# A nanobody against a Nocardia tautomerase

The starting design was a 119-residue nanobody (VHH) for which modelling found no reliable placement on its target, a tautomerase enzyme from Nocardia otitidiscaviarum. Every structure and every judgment of binding here was computed, with nothing measured in the laboratory.

Target sequence: MGHPGSQYYNPDLRPDEIDTLLRTNYLLVQASRAALGLISSEIVGMAVEPRPGAIVIHVAATRETPALAEDLDDIVSDLHASLSGGPEQNSVIITRVHRGWPDATWHSGSYAPFYIAKPDDD

Starting nanobody: EVQLQESGGGLVQAGGSLRLSCAASGRILSNAMLGWFRQAPGKEREFVAEILWSADLPYYADSVKGRFTISRDNAKNTVYLQMNSLKPEDTAVYYCAAINGYRGEYQYWGQGTQVTVSS

Modelled complex:
Amino acid sequence: MGHPGSQYYNPDLRPDEIDTLLRTNYLLVQASRAALGLISSEIVGMAVEPRPGAIVIHVAATRETPALAEDLDDIVSDLHASLSGGPEQNSVIITRVHRGWPDATWHSGSYAPFYIAKPDDD
Amino acid sequence: EVQLQESGGGLVQAGGSLRLSCAASGRILSNAMLGWFRQAPGKEREFVAEILWSADLPYYADSVKGRFTISRDNAKNTVYLQMNSLKPEDTAVYYCAAINGYRGEYQYWGQGTQVTVSS
Repeated sequence: MGHPGSQYYNPDLRPDEIDTLLRTNYLLVQASRAALGLISSEIVGMAVEPRPGAIVIHVAATRETPALAEDLDDIVSDLHASLSGGPEQNSVIITRVHRGWPDATWHSGSYAPFYIAKPDDD
Repeated sequence: EVQLQESGGGLVQAGGSLRLSCAASGRILSNAMLGWFRQAPGKEREFVAEILWSADLPYYADSVKGRFTISRDNAKNTVYLQMNSLKPEDTAVYYCAAINGYRGEYQYWGQGTQVTVSS
């Protein structure tokens, strides 16, 4: 089932390119919503990476703490719940925690970032 | 703590096949990720393939997609890399690696097994 916003994409895109963009945008919205209220100061970046049968949530964190782990569990649970009944209901959600700030791969690779913290005064 | 031991490397002619094995020991959580990386002389270590321990969800680097297959045997605590249609550029030391748990970067590494593809 296609994404309801398909008329908003470049008309020169091939059908498979449209499907990829639609899936990515759908997952961006759902992941962003699932993270509301759960992005602690240790989290300095978040991105979604769609894969066949799976959704990878990338987290850039300056520290790895028990509170961070609990927040990530809550985000994953909320995302899983929001995907229920939809096209991604059976997709496996995987988290990957990266120590430090997002690097260049966050902007040029398969990641779709939805949060990058503002560095202090720099 | 997870310990990893690779085996199955060797010399093979271009176009040939080889199967690598990675025996894992220690406590492996159901959400662990196991993968294969490789490093050619003078190059950085690069990702080859990974698989979620709890499910048959493989993921491949573009350079090996269609030629390599990662699989697992949970009863033997072993992950395999079936390498077909081998090319000289696949020559490298192949490393098994693991993330034991739901979160984190690859933390555990084997000692590596040499794969040499002759032209």

Residues were numbered sequentially along each chain, not by an antibody scheme. Each mutant was made from the running best, initially the starting design, and compared with it. All changes were in the nanobody.

## Tyrosine 59 to glycine

Tyr59, in CDR2, was changed to glycine, which has no side chain. With the starting design unplaced, the tyrosine had no known partner. The mutant ranked worse and also lacked a reliable pose, leaving no contacts to explain the difference.

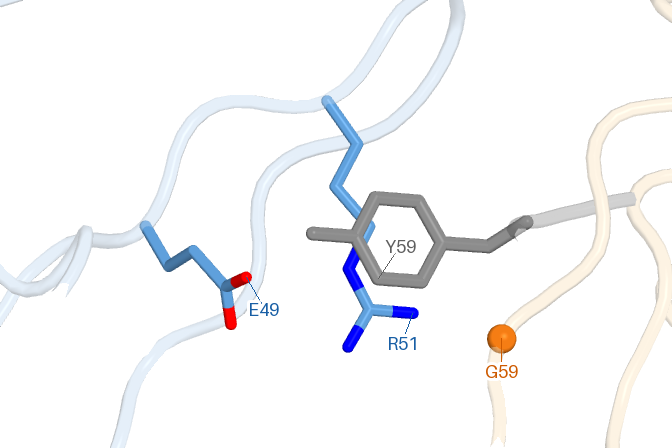
Tyrosine 59 to glycine, with the old side chain in gray, the new residue in orange and target Glu49 and Arg51 in blue. These views use one predicted model apiece and draw its polar contacts as dashes; the text goes by what most predictions agree on, which may be fewer bonds.

## Tyrosine 59 to glutamine

The same tyrosine, still without a known partner, was replaced by glutamine, a flexible polar residue. This mutant scored below the starting design. Its placement remained uncertain, so the structure offered no reason.

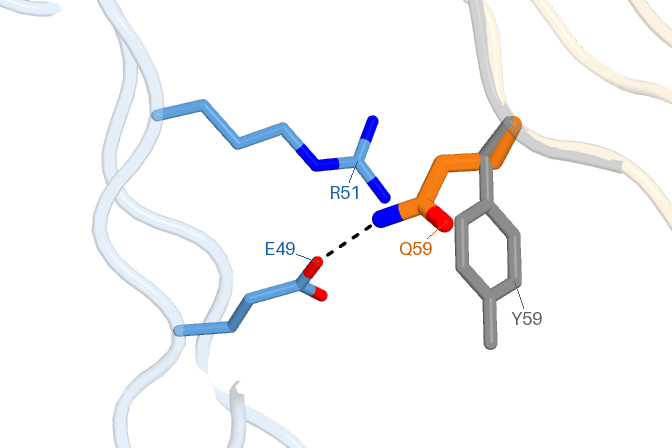
Tyrosine 59 to glutamine, with target Glu49 and Arg51 and the old binder laid onto the new pose.

## Leucine 52 to lysine

Leu52 in CDR2, which had no established contacts, became a positively charged lysine. The change was disfavored by the calculation. No settled pose appeared, and whether the added charge or the lost hydrophobic surface mattered could not be told.

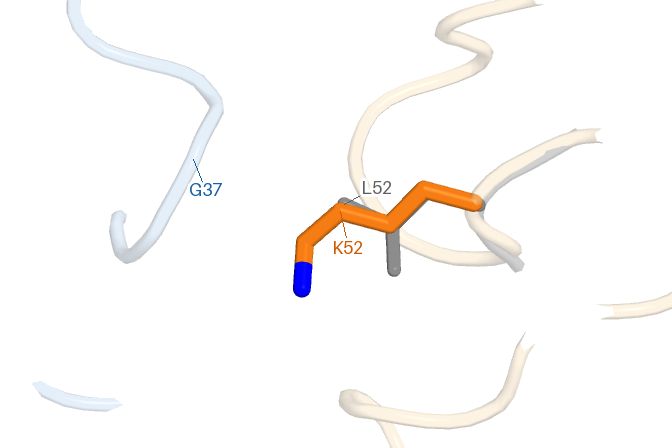
Leucine 52 to lysine, with target Gly37 and the old binder laid onto the new pose.

## Methionine 33 to leucine

In CDR1, Met33 was exchanged for leucine, similarly hydrophobic but branched and less flexible. The methionine could not be assigned any contacts at this stage. Predicted affinity decreased. The mutant had no dependable placement either, and the cause stayed unknown.

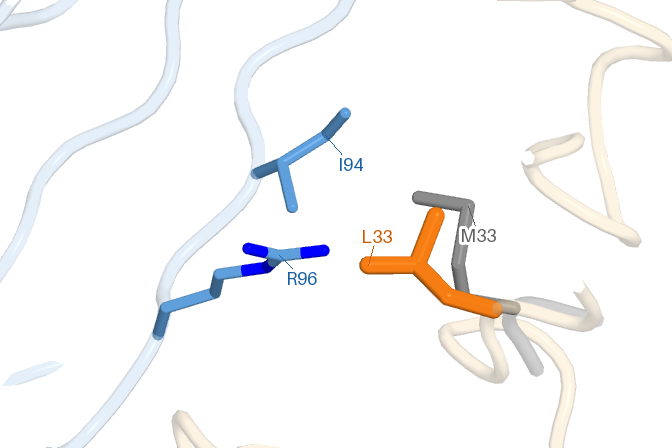
Methionine 33 to leucine, with target Ile94 and Arg96.

## Tyrosine 102 to aspartate

Tyr102 in CDR3, also without defined contacts, was changed to aspartate, putting a small acidic group in place of a large ring. The mutant ranked better and became the running best.

The nanobody now had a credible pose, with CDR2 against target Arg51 and Val92 and CDR3 beside the target strand that carries Arg96 and Val97. Asp102 itself only grazed target Thr95, too little to explain the gain. Removing the ring may have let CDR3 approach the strand, or a negative charge may have suited a surface bearing several arginines.

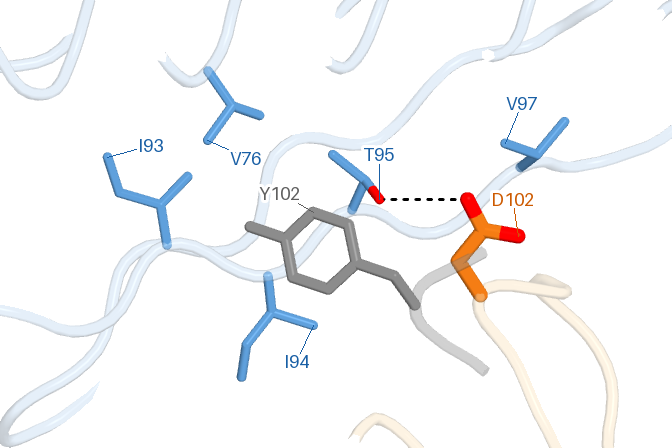
Tyrosine 102 to aspartate, with target Val76, Ile93, Ile94, Thr95 and Val97.

## Tyrosine 59 to glutamate

In the new running best, Tyr59 lay against target Arg51. It was changed to glutamate, whose charge is opposite to that of arginine. The mutant scored far below the running best, and the pose was no longer reliable. A tyrosine ring can stack on the flat, charged end of an arginine, and a carboxylate apparently could not substitute for that broad contact.

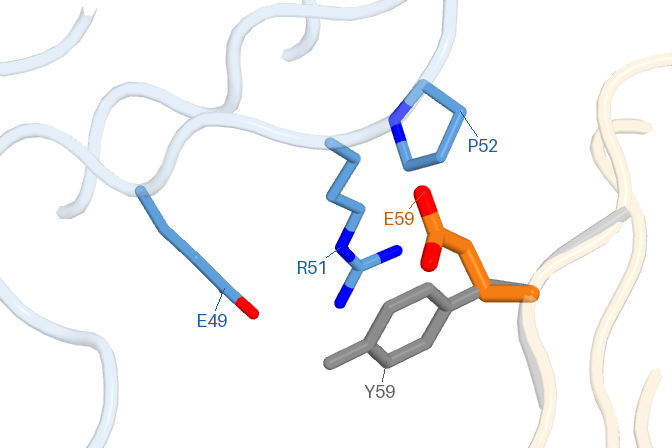
Tyrosine 59 to glutamate, laid onto the earlier design's pose, with target Glu49, Arg51 and Pro52.

## Tyrosine 59 to leucine

Leucine was next put in place of Tyr59, presenting a nonaromatic hydrocarbon where the ring had met target Arg51. Predicted affinity decreased sharply, and the model could no longer place the nanobody with confidence. Hydrophobic character alone seemed insufficient here, perhaps because leucine lacks both the flat face and the reach of tyrosine.

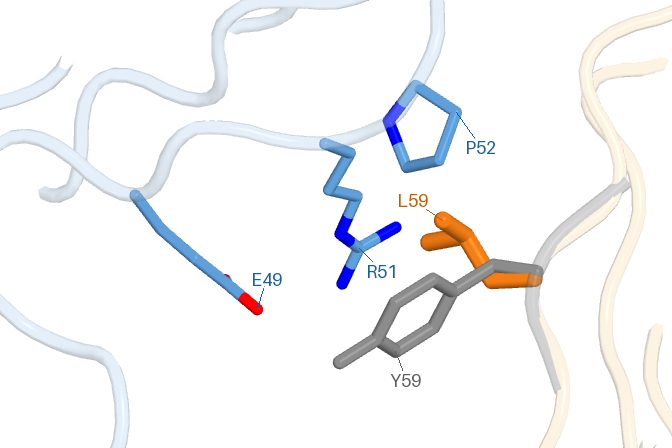
Tyrosine 59 to leucine, laid onto the earlier design's pose, with target Glu49, Arg51 and Pro52.

## Tyrosine 106 to aspartate

Tyr106 in CDR3, which made only glancing contact with target Arg96, was changed to aspartate. The calculation strongly disfavored this mutant, and no trustworthy pose remained. So light a contact hardly explained so large a loss. The tyrosine may instead have supported the shape of CDR3.

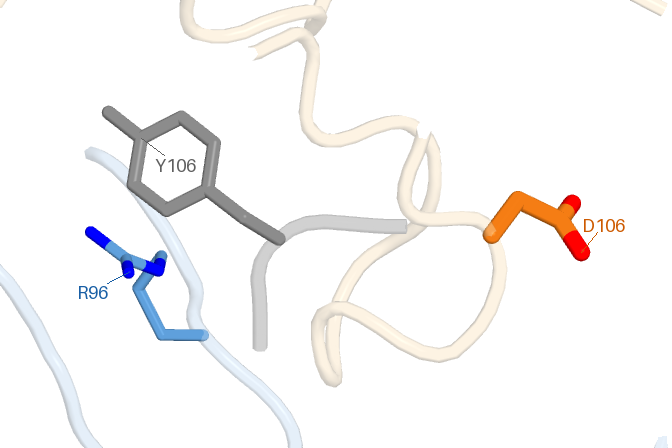
Tyrosine 106 to aspartate, laid onto the earlier design's pose, with target Arg96.

## Tyrosine 59 to serine

Changing Tyr59 to serine retained a hydroxyl but removed the ring that rested on target Arg51. By the score, the mutant was far inferior. Its placement became uncertain, again suggesting that the arginine needed a broad surface to lie against, which a short polar side chain could not supply.

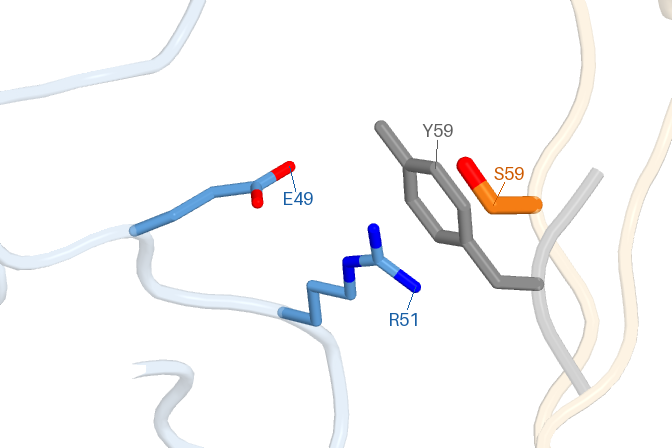
Tyrosine 59 to serine, with target Glu49 and Arg51.

## Leucine 57 to methionine

Leu57 in CDR2 was in hydrophobic contact with target Val92. It was replaced by methionine, which is longer and unbranched. The mutant ranked far worse and had no well-defined pose. Since both residues are nonpolar, shape was the likelier issue, with this spot perhaps suiting a compact, branched side chain.

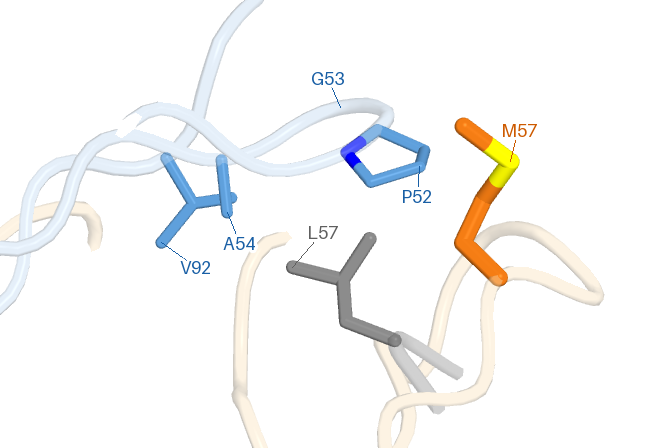
Leucine 57 to methionine, with target Pro52, Gly53, Ala54 and Val92.

## Tyrosine 106 to tryptophan

Tyr106, at the fringe of target Arg96, was enlarged to tryptophan, keeping the position aromatic. A steep decrease in predicted affinity followed, along with loss of the pose. The contacts did not account for it. Because a smaller acid and a larger ring had both fared badly, tyrosine may have had a specific fit within the nanobody's own loop.

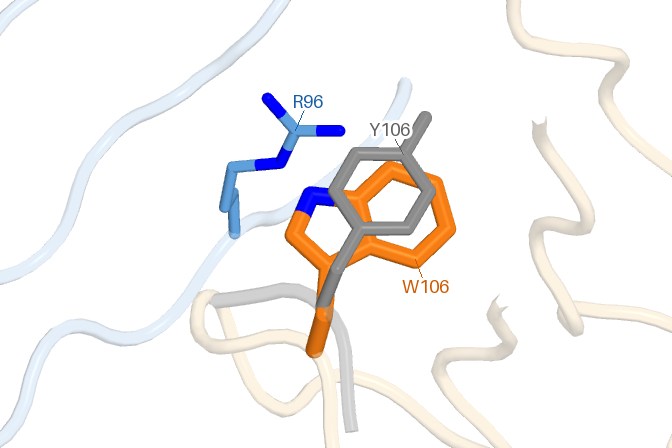
Tyrosine 106 to tryptophan, with target Arg96.

## Glycine 104 to alanine

Gly104 in CDR3 only brushed target Arg96 and Val97. Changing it to alanine added a single methyl group. The mutant was favored by the calculation and was carried forward as the running best.

Ala104 sat against target Arg96 and His98, and its backbone formed a hydrogen bond with the backbone of target Val97. The methyl probably filled a small gap. Alanine also restricts backbone motion more than glycine does, which may have helped hold CDR3 in a shape that could pair with the target strand.

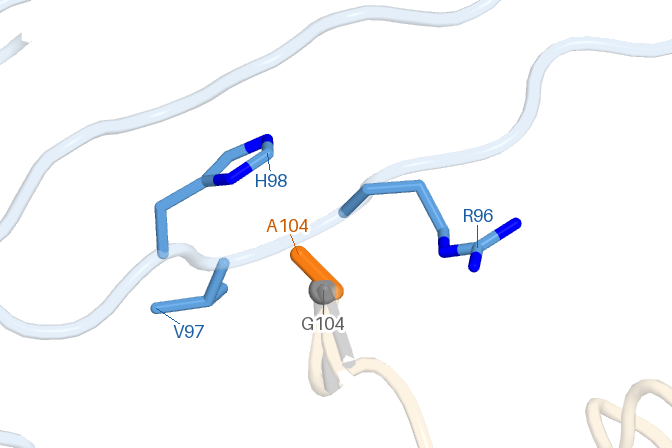
Glycine 104 to alanine, with target Arg96, Val97 and His98.

## Leucine 57 to aspartate and isoleucine 99 to leucine

This mutant combined aspartate in place of Leu57, which rested on target Val92, with leucine in place of the CDR3 residue Ile99, which just reached target Arg96. It scored far below the running best, and no convincing pose was found. A charge beside the nonpolar valine was a plausible cause, since burying a carboxylate strips away its water. The change at 99 could also have disturbed CDR3, and the two effects could not be separated.

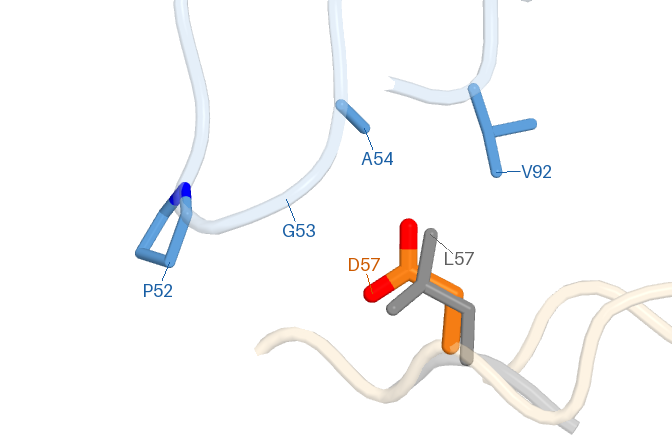
Leucine 57 to aspartate, laid onto the earlier design's pose, with target Pro52, Gly53, Ala54 and Val92.

## Glutamate 50 to tryptophan and tyrosine 59 to asparagine

Two CDR2 residues met target Arg51, Glu50 through a salt bridge and Tyr59 through its packing. They were changed together, to tryptophan and asparagine respectively. The result ranked much worse, and the nanobody lost its defined placement. Removing both of the arginine's partners probably undermined this side of the interface. Changes at 59 alone had already been very costly, so the mutant did not show how much Glu50 contributed.

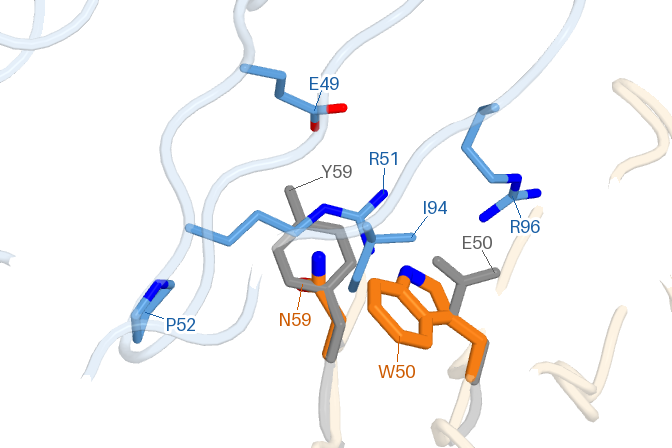
Glutamate 50 to tryptophan and tyrosine 59 to asparagine, laid onto the earlier design's pose, with target Glu49, Arg51, Pro52, Ile94 and Arg96.

## Leucine 52 to tyrosine and leucine 57 to valine

In CDR2, Leu52 lay on target Ile94 and Leu57 on target Val92. The first was enlarged to tyrosine and the second shortened to valine. Predicted affinity increased, and this double mutant took over as the running best.

Tyr52 covered both Val92 and Ile94 of the target, while Val57 kept the contact with Val92 and added target Gly53 and Ala54. Elsewhere, the nanobody's Met33 gained contact with target Ile94, and its Asn31 and Gly101 each gained a backbone hydrogen bond to target Arg96. Ala104 lost its packing against that arginine.

The ring may have covered the hydrophobic patch more fully while the shorter valine let CDR2 settle closer. Neither change was tested alone, so the credit belonged to the pair.

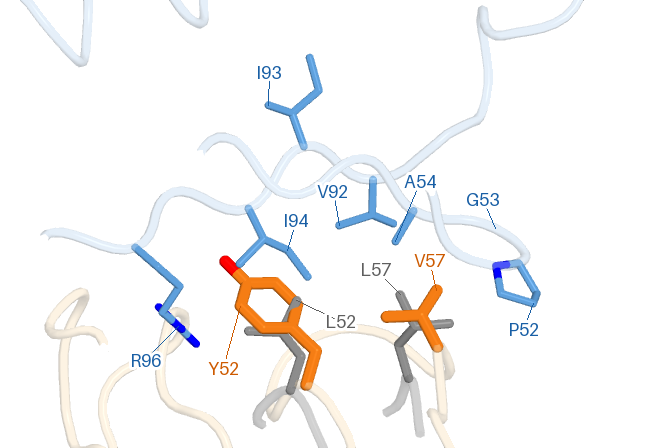
Leucine 52 to tyrosine and leucine 57 to valine, with target Pro52, Gly53, Ala54, Val92, Ile93, Ile94 and Arg96.

## Alanine 55 to tyrosine

Ala55 in CDR2, another neighbor of target Val92, was replaced by the much larger tyrosine. The mutant was far inferior by the score and could not be placed reliably. With the nanobody's Tyr52 and Val57 already around that valine, there was probably no room for another ring.

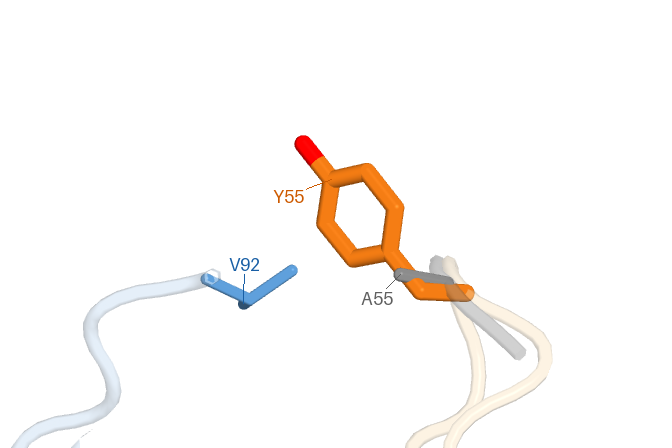
Alanine 55 to tyrosine, with target Val92.

## Alanine 55 to leucine

Ala55 was also changed to leucine, a more moderate and wholly nonpolar enlargement of the side chain touching target Val92. This mutant scored well below the running best, a large drop that again left the pose uncertain. Leucine is chemically suited to a valine, so the two results at 55 pointed to a limit on size.

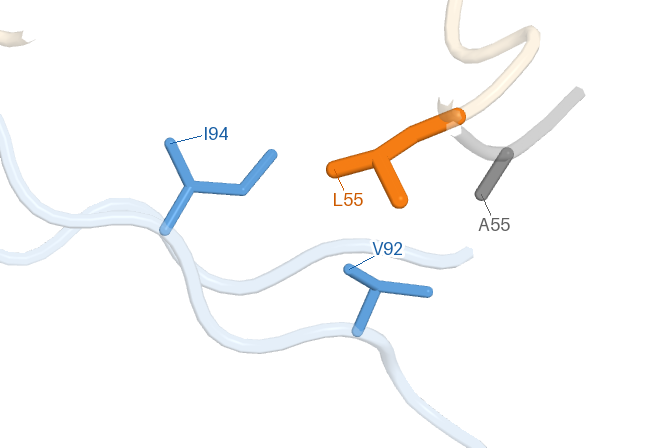
Alanine 55 to leucine, with target Val92 and Ile94.

## Methionine 33 to glutamine

Met33 in CDR1 lay across target Ile94 and Arg96. It was changed to glutamine, similar in length but polar. The mutant ranked worse and was not kept.

Gln33 stayed against target Arg96 and formed a hydrogen bond to it, and the nanobody's Ala104 regained its contact with that arginine. The packing on target Ile94 was gone, however, and the new hydrogen bond apparently did not repay its loss. Leucine had also been disfavored here, albeit before there was a pose, so methionine's reach and flexibility may have mattered along with its nonpolar character.

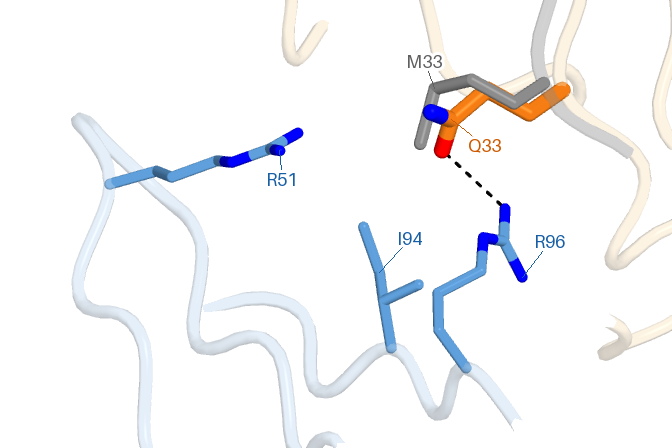
Methionine 33 to glutamine, with target Arg51, Ile94 and Arg96.

## The resulting design

The best design overall carried four changes: leucine 52 to tyrosine, leucine 57 to valine, tyrosine 102 to aspartate and glycine 104 to alanine. It ranked far better than the start, and its interface was predicted with confidence.

Final nanobody: EVQLQESGGGLVQAGGSLRLSCAASGRILSNAMLGWFRQAPGKEREFVAEIYWSADVPYYADSVKGRFTISRDNAKNTVYLQMNSLKPEDTAVYYCAAINGDRAEYQYWGQGTQVTVSS

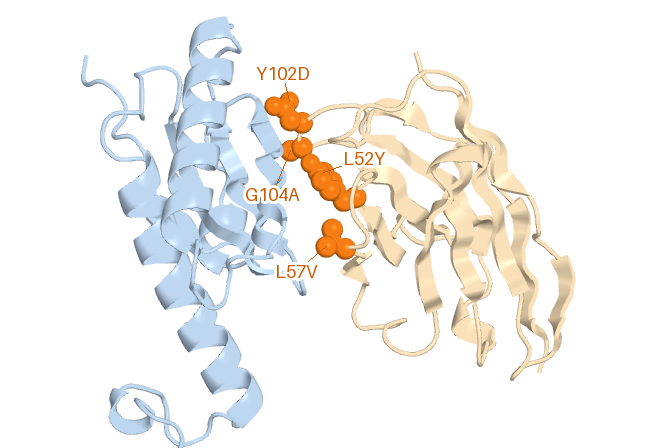
The whole final complex, with the target in pale blue, the binder in pale orange and the side chains that differ from the start as orange spheres.

## What this target wants from a binder

The predictions favored a close, largely nonpolar fit over target Val92 and Ile94. In the nanobody this came from a ring at 52 paired with a compact valine at 57, a small alanine at 55 and a flexible methionine at 33. At target Arg51 they favored keeping the aromatic Tyr59, for which no tested replacement worked. The nanobody's Glu50 formed a salt bridge to the same arginine, though it was never changed alone.

Along the target strand, the favored design relied heavily on backbone hydrogen bonds. The nanobody's Asn31 and Gly101 bonded to target Arg96, and the small residues Asp102 and Ala104 paired backbone to backbone with target Val97, with Ala104 also touching target His98. The nanobody's Arg103, which went untested, made a salt bridge with target Glu64 but sat close to the like charge of target Arg99.

The predictions argued against bulk at nanobody positions 55 and 102, a longer chain or probably an acid at 57, lysine at 52, and trading the packing of Met33 for a hydrogen bond. They also favored leaving Tyr106 in place, however little of the target it touched.